# Side-chain swaps in a minibinder for rice DWARF 53

The target is the Clp R domain of DWARF 53 from Oryza sativa subsp. japonica.

Target sequence: ARQCLSPAAVPALDAAVASSRRRAHAQTTSLHLISSLLAPPAPPLLRDALARARSAAYSPRVQLKALDLCFAVSLDRLPSVSASSSSSGAADEPPVSNSLMAAIKRSQANQRRNPDTFHFYHQAATAQTPAAVKVELSHLVLAILDDPVVSRVFAEAGFRSGDIKLAILRPAPP

Starting binder: DRDPRKLVKLLARLVRRGGIPPEEVIKKLVRFFPSAEEIRLLLRAALEELEDADKHDDEKDTEIYKEVIELLKEYLAELENQ

Computed backbone of the complex, before any changes:
Amino acid sequence: ARQCLSPAAVPALDAAVASSRRRAHAQTTSLHLISSLLAPPAPPLLRDALARARSAAYSPRVQLKALDLCFAVSLDRLPSVSASSSSSGAADEPPVSNSLMAAIKRSQANQRRNPDTFHFYHQAATAQTPAAVKVELSHLVLAILDDPVVSRVFAEAGFRSGDIKLAILRPAPP
Amino acid sequence: DRDPRKLVKLLARLVRRGGIPPEEVIKKLVRFFPSAEEIRLLLRAALEELEDADKHDDEKDTEIYKEVIELLKEYLAELENQ
């Protein structure tokens, strides 16, 4: 999975794996990845998008705290590795879930379909295979926001996934 | 302003959903809303939500808000004893 990701996106997956491992969860999921982006030292991509998208339920003062609570509860509900079902020691990484893998694949497809977004990265790439395209963090987050498990957690905190996606696609100028 | 009542409703939904002990939901609250002043505002809001649930004979909501209130009281007492 890491070989499909750009250098900017690899740390997000690594943080998700670490989060899943700390919680003794069976898999590394989209919930682990997106929740890891809510706080430093993660890039502010998601936090900045949430500030622009605004919660329909909570004021700007509280909206991230409410969202953090919703994610924390959702993460605690995820299946844990049982001692009776585990054959591996602590060195094993929790495998990427099918849903997170699907989000990575959707991100690859979306990047190919929208070449203007990464035109400069592909100026030398002519009609070459899309396998040379590394998944950027922004496209990965866009794909994860389509996951209904993730979108329902955002909705609990009053965020519409469509608004978050638009904020990511139209970032504020530096 | 309206955030305390909306947050209490969120707490109640999270407790009602199950799968996690209610005490664990409150522990997460501590990490995100750490001040005694904020907890007192939530407690006042929870009492208002309980009163509304009683008026509408919503037995399930009444029971949940009673549980949320007791948990908030326990946490407030811990904060004030530190």

Every structure and every verdict on binding here comes from computation, not from experiment.

1. Q: The starting binder is the first parent. Its L7 rests against target Y58, V62 and A66, while its G18 only grazes target R77. What does L7W/G18V do?

A: The variant is expected to be a far weaker binder, and the parent stays. No reliable pose emerges. Tryptophan may be too bulky for the leucine's space, though either swap could be responsible.

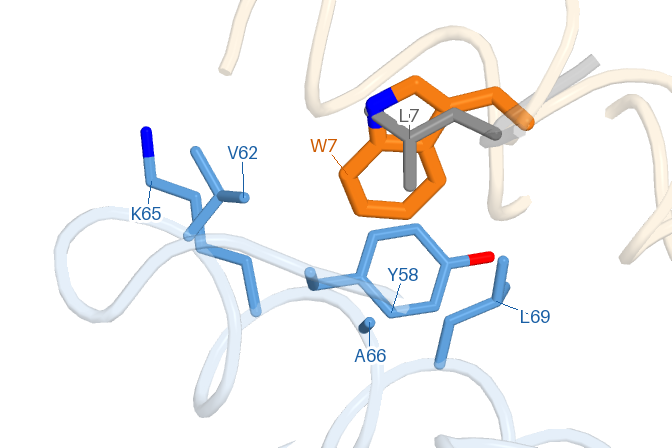
L7W with target Y58, V62, A66 and L69, showing the old side chain in gray, the new one in orange and target residues in blue. Dashes in these pictures mark polar contacts in a single prediction; the description keeps to bonds found in a majority of the models.

2. Q: What about L7M/G18D/L41E, which changes the same two residues along with L41, a helix 3 residue with no lasting target contact?

A: A slightly weaker binder is expected, so the swaps are dropped. M7 keeps target Y58 and A66 but loses V62, D18 forms a salt bridge with target R77, and E41 brushes target R61. These contacts do not clearly explain the small decline.

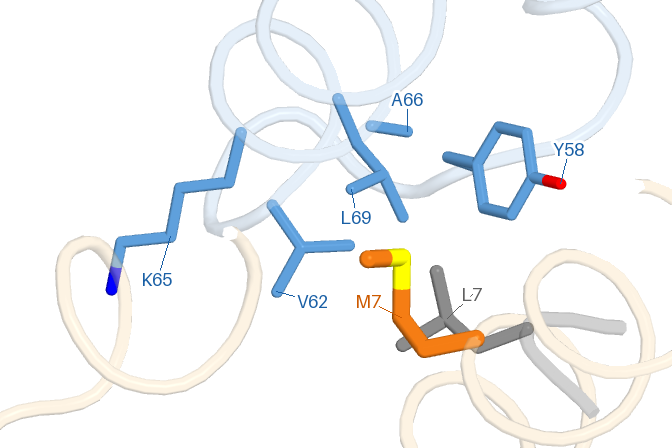
L7M with target Y58, V62, A66 and L69.

3. Q: On binder helix 1, D3 hydrogen-bonds to target S59, L14 lies against target L69 and V73, and R17 pairs with target E156. How does D3Y/L14V/R17D fare?

A: It is expected to be a much weaker binder and cannot be placed with confidence. Plausibly, a shorter side chain at 14 covers less of the hydrophobic patch, and an acid at 17 repels target E156.

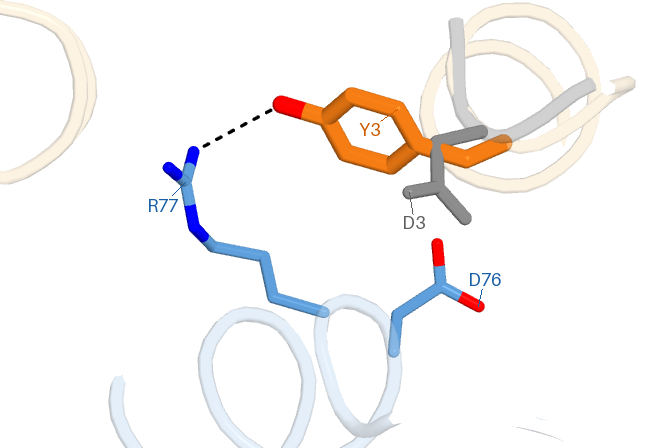
D3Y, with the old binder overlaid on the new pose and target D76 and R77 drawn.

4. Q: Binder K6 hydrogen-bonds to the backbone of target A57, and L14 touches target L69 and V73. On helix 2, K28 lies across target A72 and V73 and forms a salt bridge with D76. What follows from K6I/L14I/K28F?

A: The expectation is a far weaker binder. Without a trustworthy pose, the cause is uncertain. One possibility is that isoleucine, which branches nearer the backbone than leucine, fits position 14 poorly.

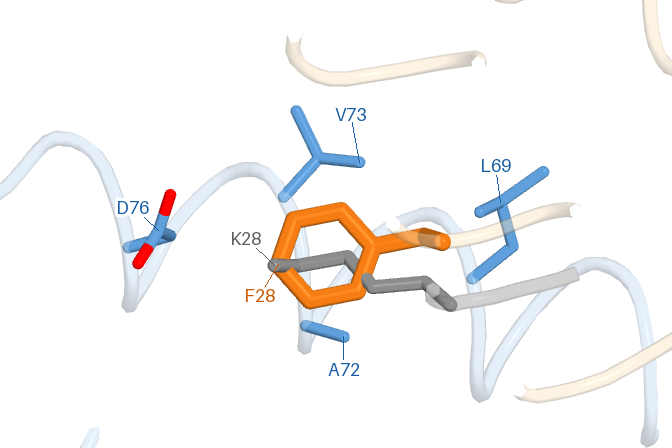
K28F with target L69, A72, V73 and D76.

5. Q: Binder D3 meets target S59 and V62, and L14 meets target L69 and V73. What happens with D3I/L14V?

A: This pair is expected to be a much weaker binder, with no dependable pose. Isoleucine cannot make aspartate's side-chain hydrogen bonds, and valine has less reach than leucine, so either swap may contribute.

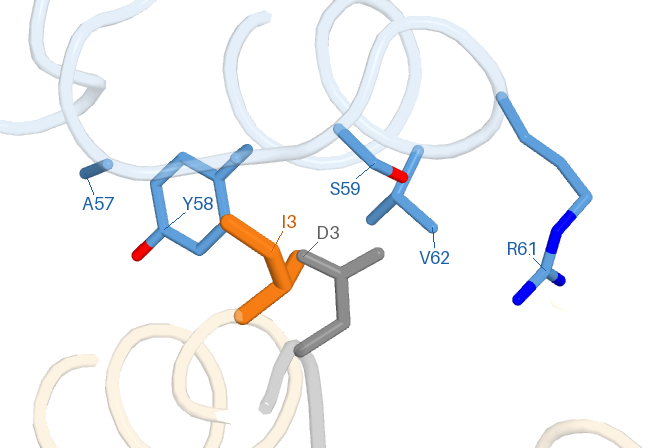
D3I with target S59, R61 and V62.

6. Q: I20, in a binder loop, touches target V73, D76 and R77, while K28 pairs with that same D76. What is the effect of I20K/K28Y?

A: A far weaker binder is expected. New hydrogen bonds do form, from K20 to the backbone of target D76 and from Y28 to target R23 and D76. However, K20 replaces a hydrophobic side chain with a positive charge beside target R77, which may outweigh them.

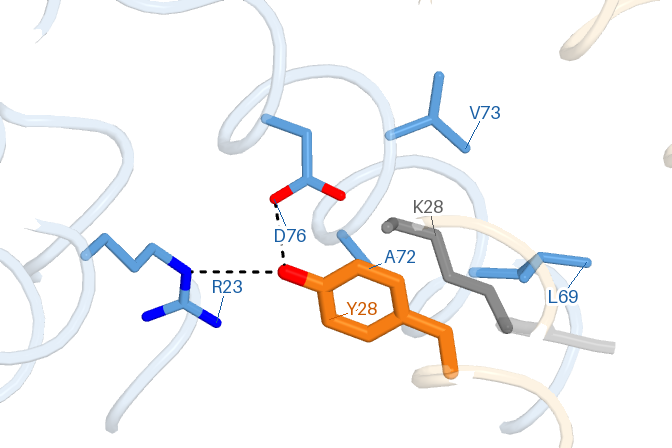
K28Y with target R23, A72 and D76.

7. Q: Binder D3 and K6 hydrogen-bond to a target loop, at S59 and A57 respectively. How does D3R/K6M compare with the parent?

A: It is expected to be a much weaker binder, so the starting design remains the parent. The pose is too uncertain to read, but arginine at 3 might lose the bonds to target S59 and be repelled by nearby R61.

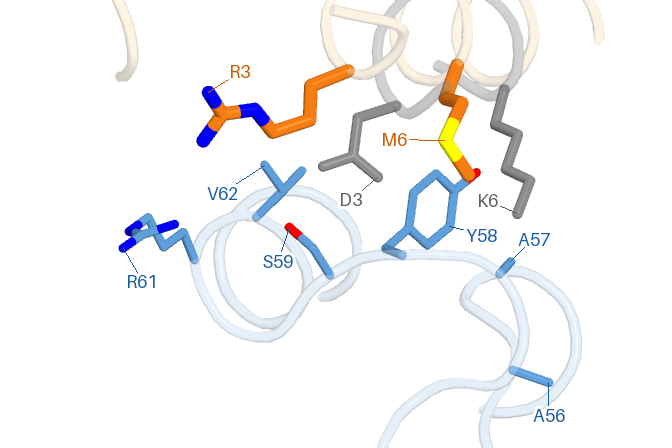
D3R/K6M with target A57, Y58, S59 and R61.

8. Q: Binder L7 sits against target Y58, V62 and A66, and K28 against target A72, V73 and D76. What does L7M/K28N bring?

A: The variant is expected to be a stronger binder and becomes the parent. M7 touches target Y58 and A66, while N28 touches target A72 and replaces the salt bridge to D76 with a hydrogen bond. Binder L10 and L11 both gain contact with target L69, and L10 also reaches Y58. Helix 1 may therefore sit more snugly, though neither swap can take the credit alone.

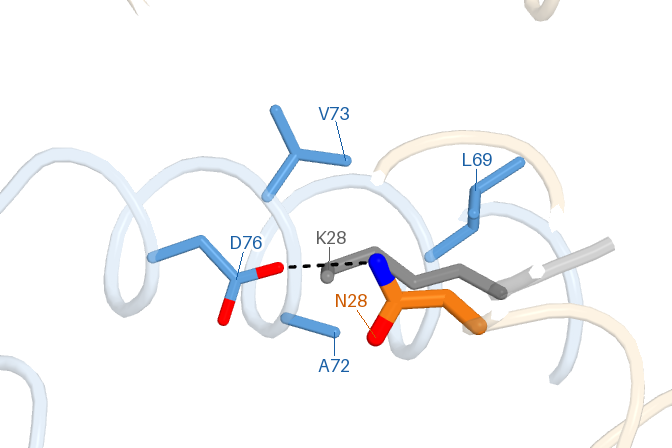
K28N with target L69, A72, V73 and D76.

9. Q: Binder L10 now nestles among target Y58, A66, L69 and C70. L14 covers target L69 and V73, and the loop residue F33 leans on target K65. What comes of L10Y/L14E/F33W?

A: The result is expected to be a far weaker binder, and no convincing pose is found. Burying glutamate against hydrophobic residues is probably costly, and the larger aromatic side chains may add crowding.

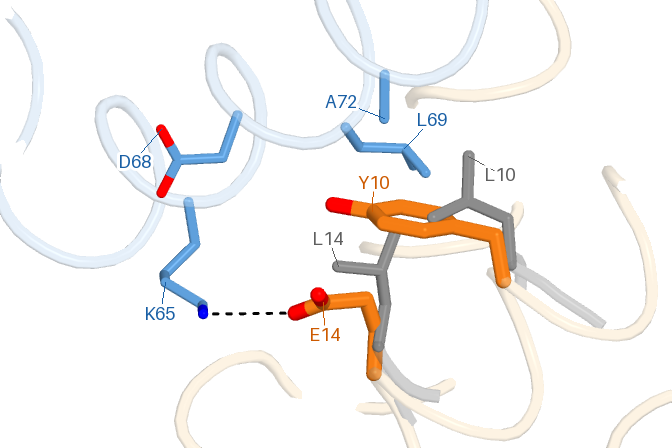
L10Y/L14E, with the old binder overlaid on the new pose and target K65, D68, L69 and A72 drawn.

10. Q: With binder L14 on target L69 and V73, and R17 paired with target E156, how does L14E/R17E turn out?

A: A much weaker binder is expected, again without a reliable pose. The likely problems are a charge on the hydrophobic patch and repulsion from target E156 in place of a salt bridge.

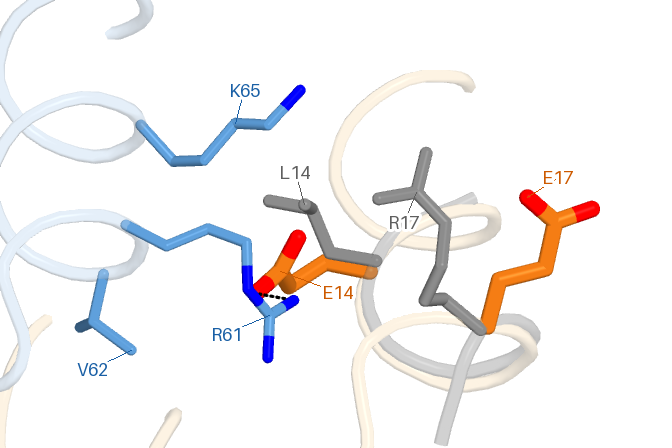
L14E/R17E, with the old binder overlaid on the new pose and target R61, V62 and K65 drawn.

11. Q: On binder helix 1, V8 makes no consistent target contact, L11 touches target L69, and G18 has a backbone hydrogen bond to target R77. What does V8I/L11V/G18D do?

A: It is expected to be a stronger binder, and all three swaps pass into the parent. I8 stays off the target, V11 only skims target L69, and D18 lies near the like-charged target E156, so their own contacts do not explain the gain. Binder I20 regains target V73 and L14 reaches target E156, which may reflect a small shift in seating.

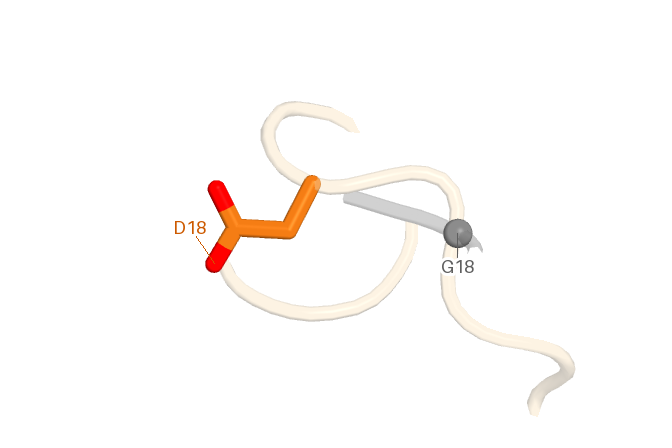
G18D, with the old binder overlaid on the new pose and no target residue near enough to draw.

12. Q: In this parent, D3 hydrogen-bonds to target S59 and forms a salt bridge with R61, while R31 on helix 2 sits near the like-charged target R23. What about D3M/R31G?

A: This variant is expected to be a far weaker binder. M3 touches target V62 and K65 but makes neither polar bond, and G31 has no lasting contact. Binder K6 also loses its bond to target A57, and R17 its bridge to target E156. These losses probably outweigh any relief from repulsion.

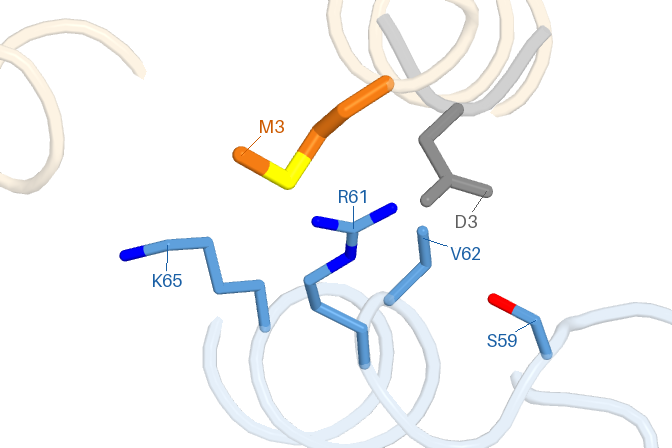
D3M with target S59, R61, V62 and K65.

13. Q: Binder K6 bonds to the backbone of target A57 and touches Y58. Binder N28 meets target A72 and V73 and hydrogen-bonds to D76. Where does K6N/N28I land?

A: It is expected to be about as strong a binder as the parent, which stays. N6 keeps the bond to target A57, while I28 gives up target D76 and gains L69. Binder D3 gains contacts as L10 loses some, so the changes may cancel.

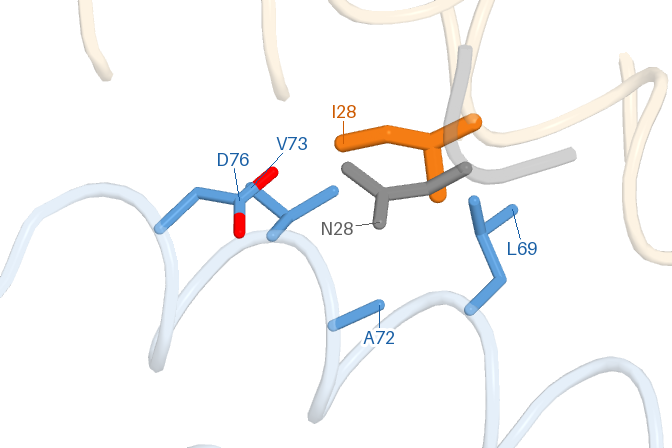
N28I with target L69, A72, V73 and D76.

14. Q: Binder K27 and N28 both engage target D76 from helix 2, through a salt bridge and a hydrogen bond respectively. What results from K27R/N28W?

A: Expected binding is essentially unchanged, and the pair is not kept. R27 has no steady partner, but W28 touches target A72 and hydrogen-bonds to D76. Position 28 seems to have room for a large ring.

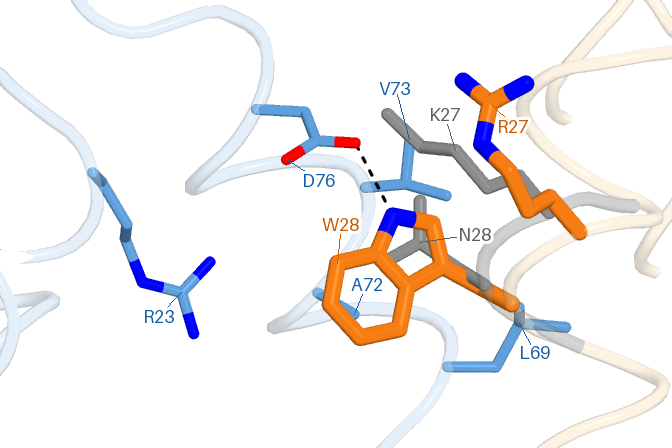
K27R/N28W with target R23, A72, V73 and D76.

15. Q: At the binder's N-terminus, D1 forms a salt bridge with target R61, as K27 does with target D76. How does D1S/K27R fare?

A: It is expected to be a slightly stronger binder and becomes the parent. S1 hydrogen-bonds to target R61, R27 only grazes target D76, and M7 regains target Y58. That packing may help, but the contacts do not make clear why giving up salt bridges pays.

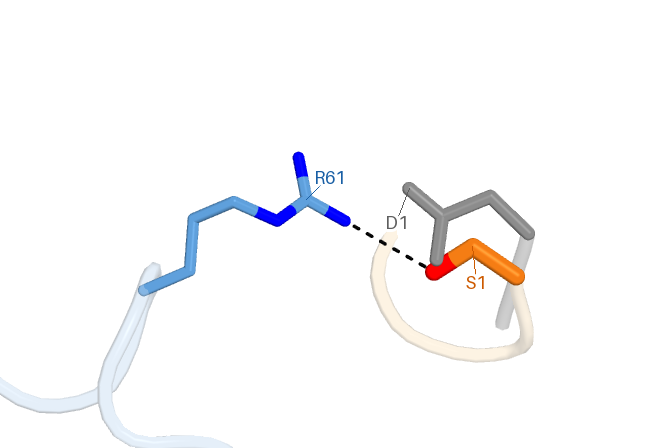
D1S with target R61.

16. Q: Binder D18 now pairs with target R152, and N28 bonds to target D76. On helix 2, F32 spreads over target K65, D68, L69 and A72. What does D18W/N28F/F32K change?

A: A binder of similar strength is expected, so the parent stays. W18 touches target V73, S74, V153 and E156, and F28 lies on target A72, V73 and D76. K32 forms a salt bridge with target D68 but leaves L69 and A72. Packing gained at 18 may offset packing lost at 32.

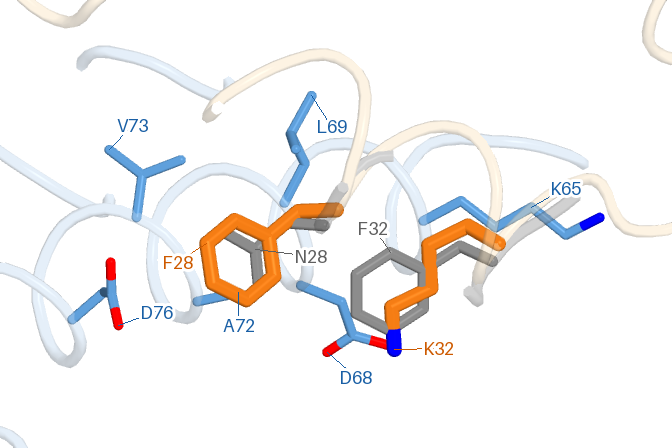
N28F/F32K with target K65, D68, A72, V73 and D76.

The best design overall comes from trial 15. It carries D1S/L7M/V8I/L11V/G18D/K27R/K28N and is expected to be a far stronger binder than the start.

Final binder: SRDPRKMIKLVARLVRRDGIPPEEVIRNLVRFFPSAEEIRLLLRAALEELEDADKHDDEKDTEIYKEVIELLKEYLAELENQ

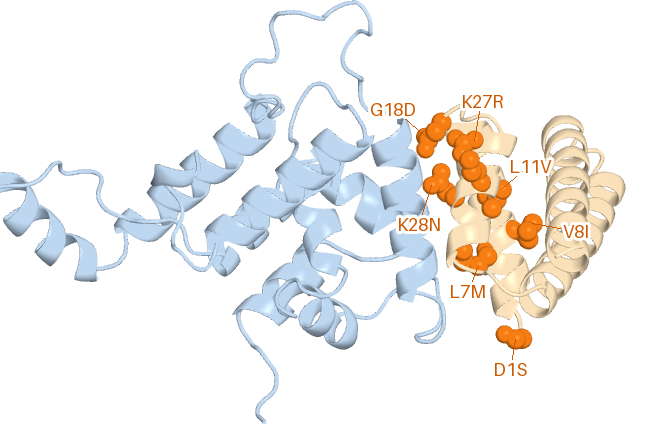
The whole final complex, with the target in pale blue, the binder in pale orange and side chains that differ from the start as orange spheres.

The predictions favor hydrophobic cover for target Y58, A66, L69, C70, A72 and V73, supplied mainly by binder M7, L10, L14, I20 and F32. Around that core they favor matched polar partners: D3 for target S59 and R61, a hydrogen-bond donor at 6 for the backbone of target A57, R13 and R17 for target E156, and E38 for target K65. Binder position 28 looks more tolerant. The best design has asparagine there, but isoleucine, tryptophan and phenylalanine each appear in variants expected to match their parents.

The predictions disfavor replacing binder D3 with a hydrophobic or positive residue, making L14 charged or beta-branched, and putting an acid at 17. They also suggest caution with large aromatics at 7 or 10 and lysine at 20. Each of these swaps came with others, so the lessons for single positions remain inferences.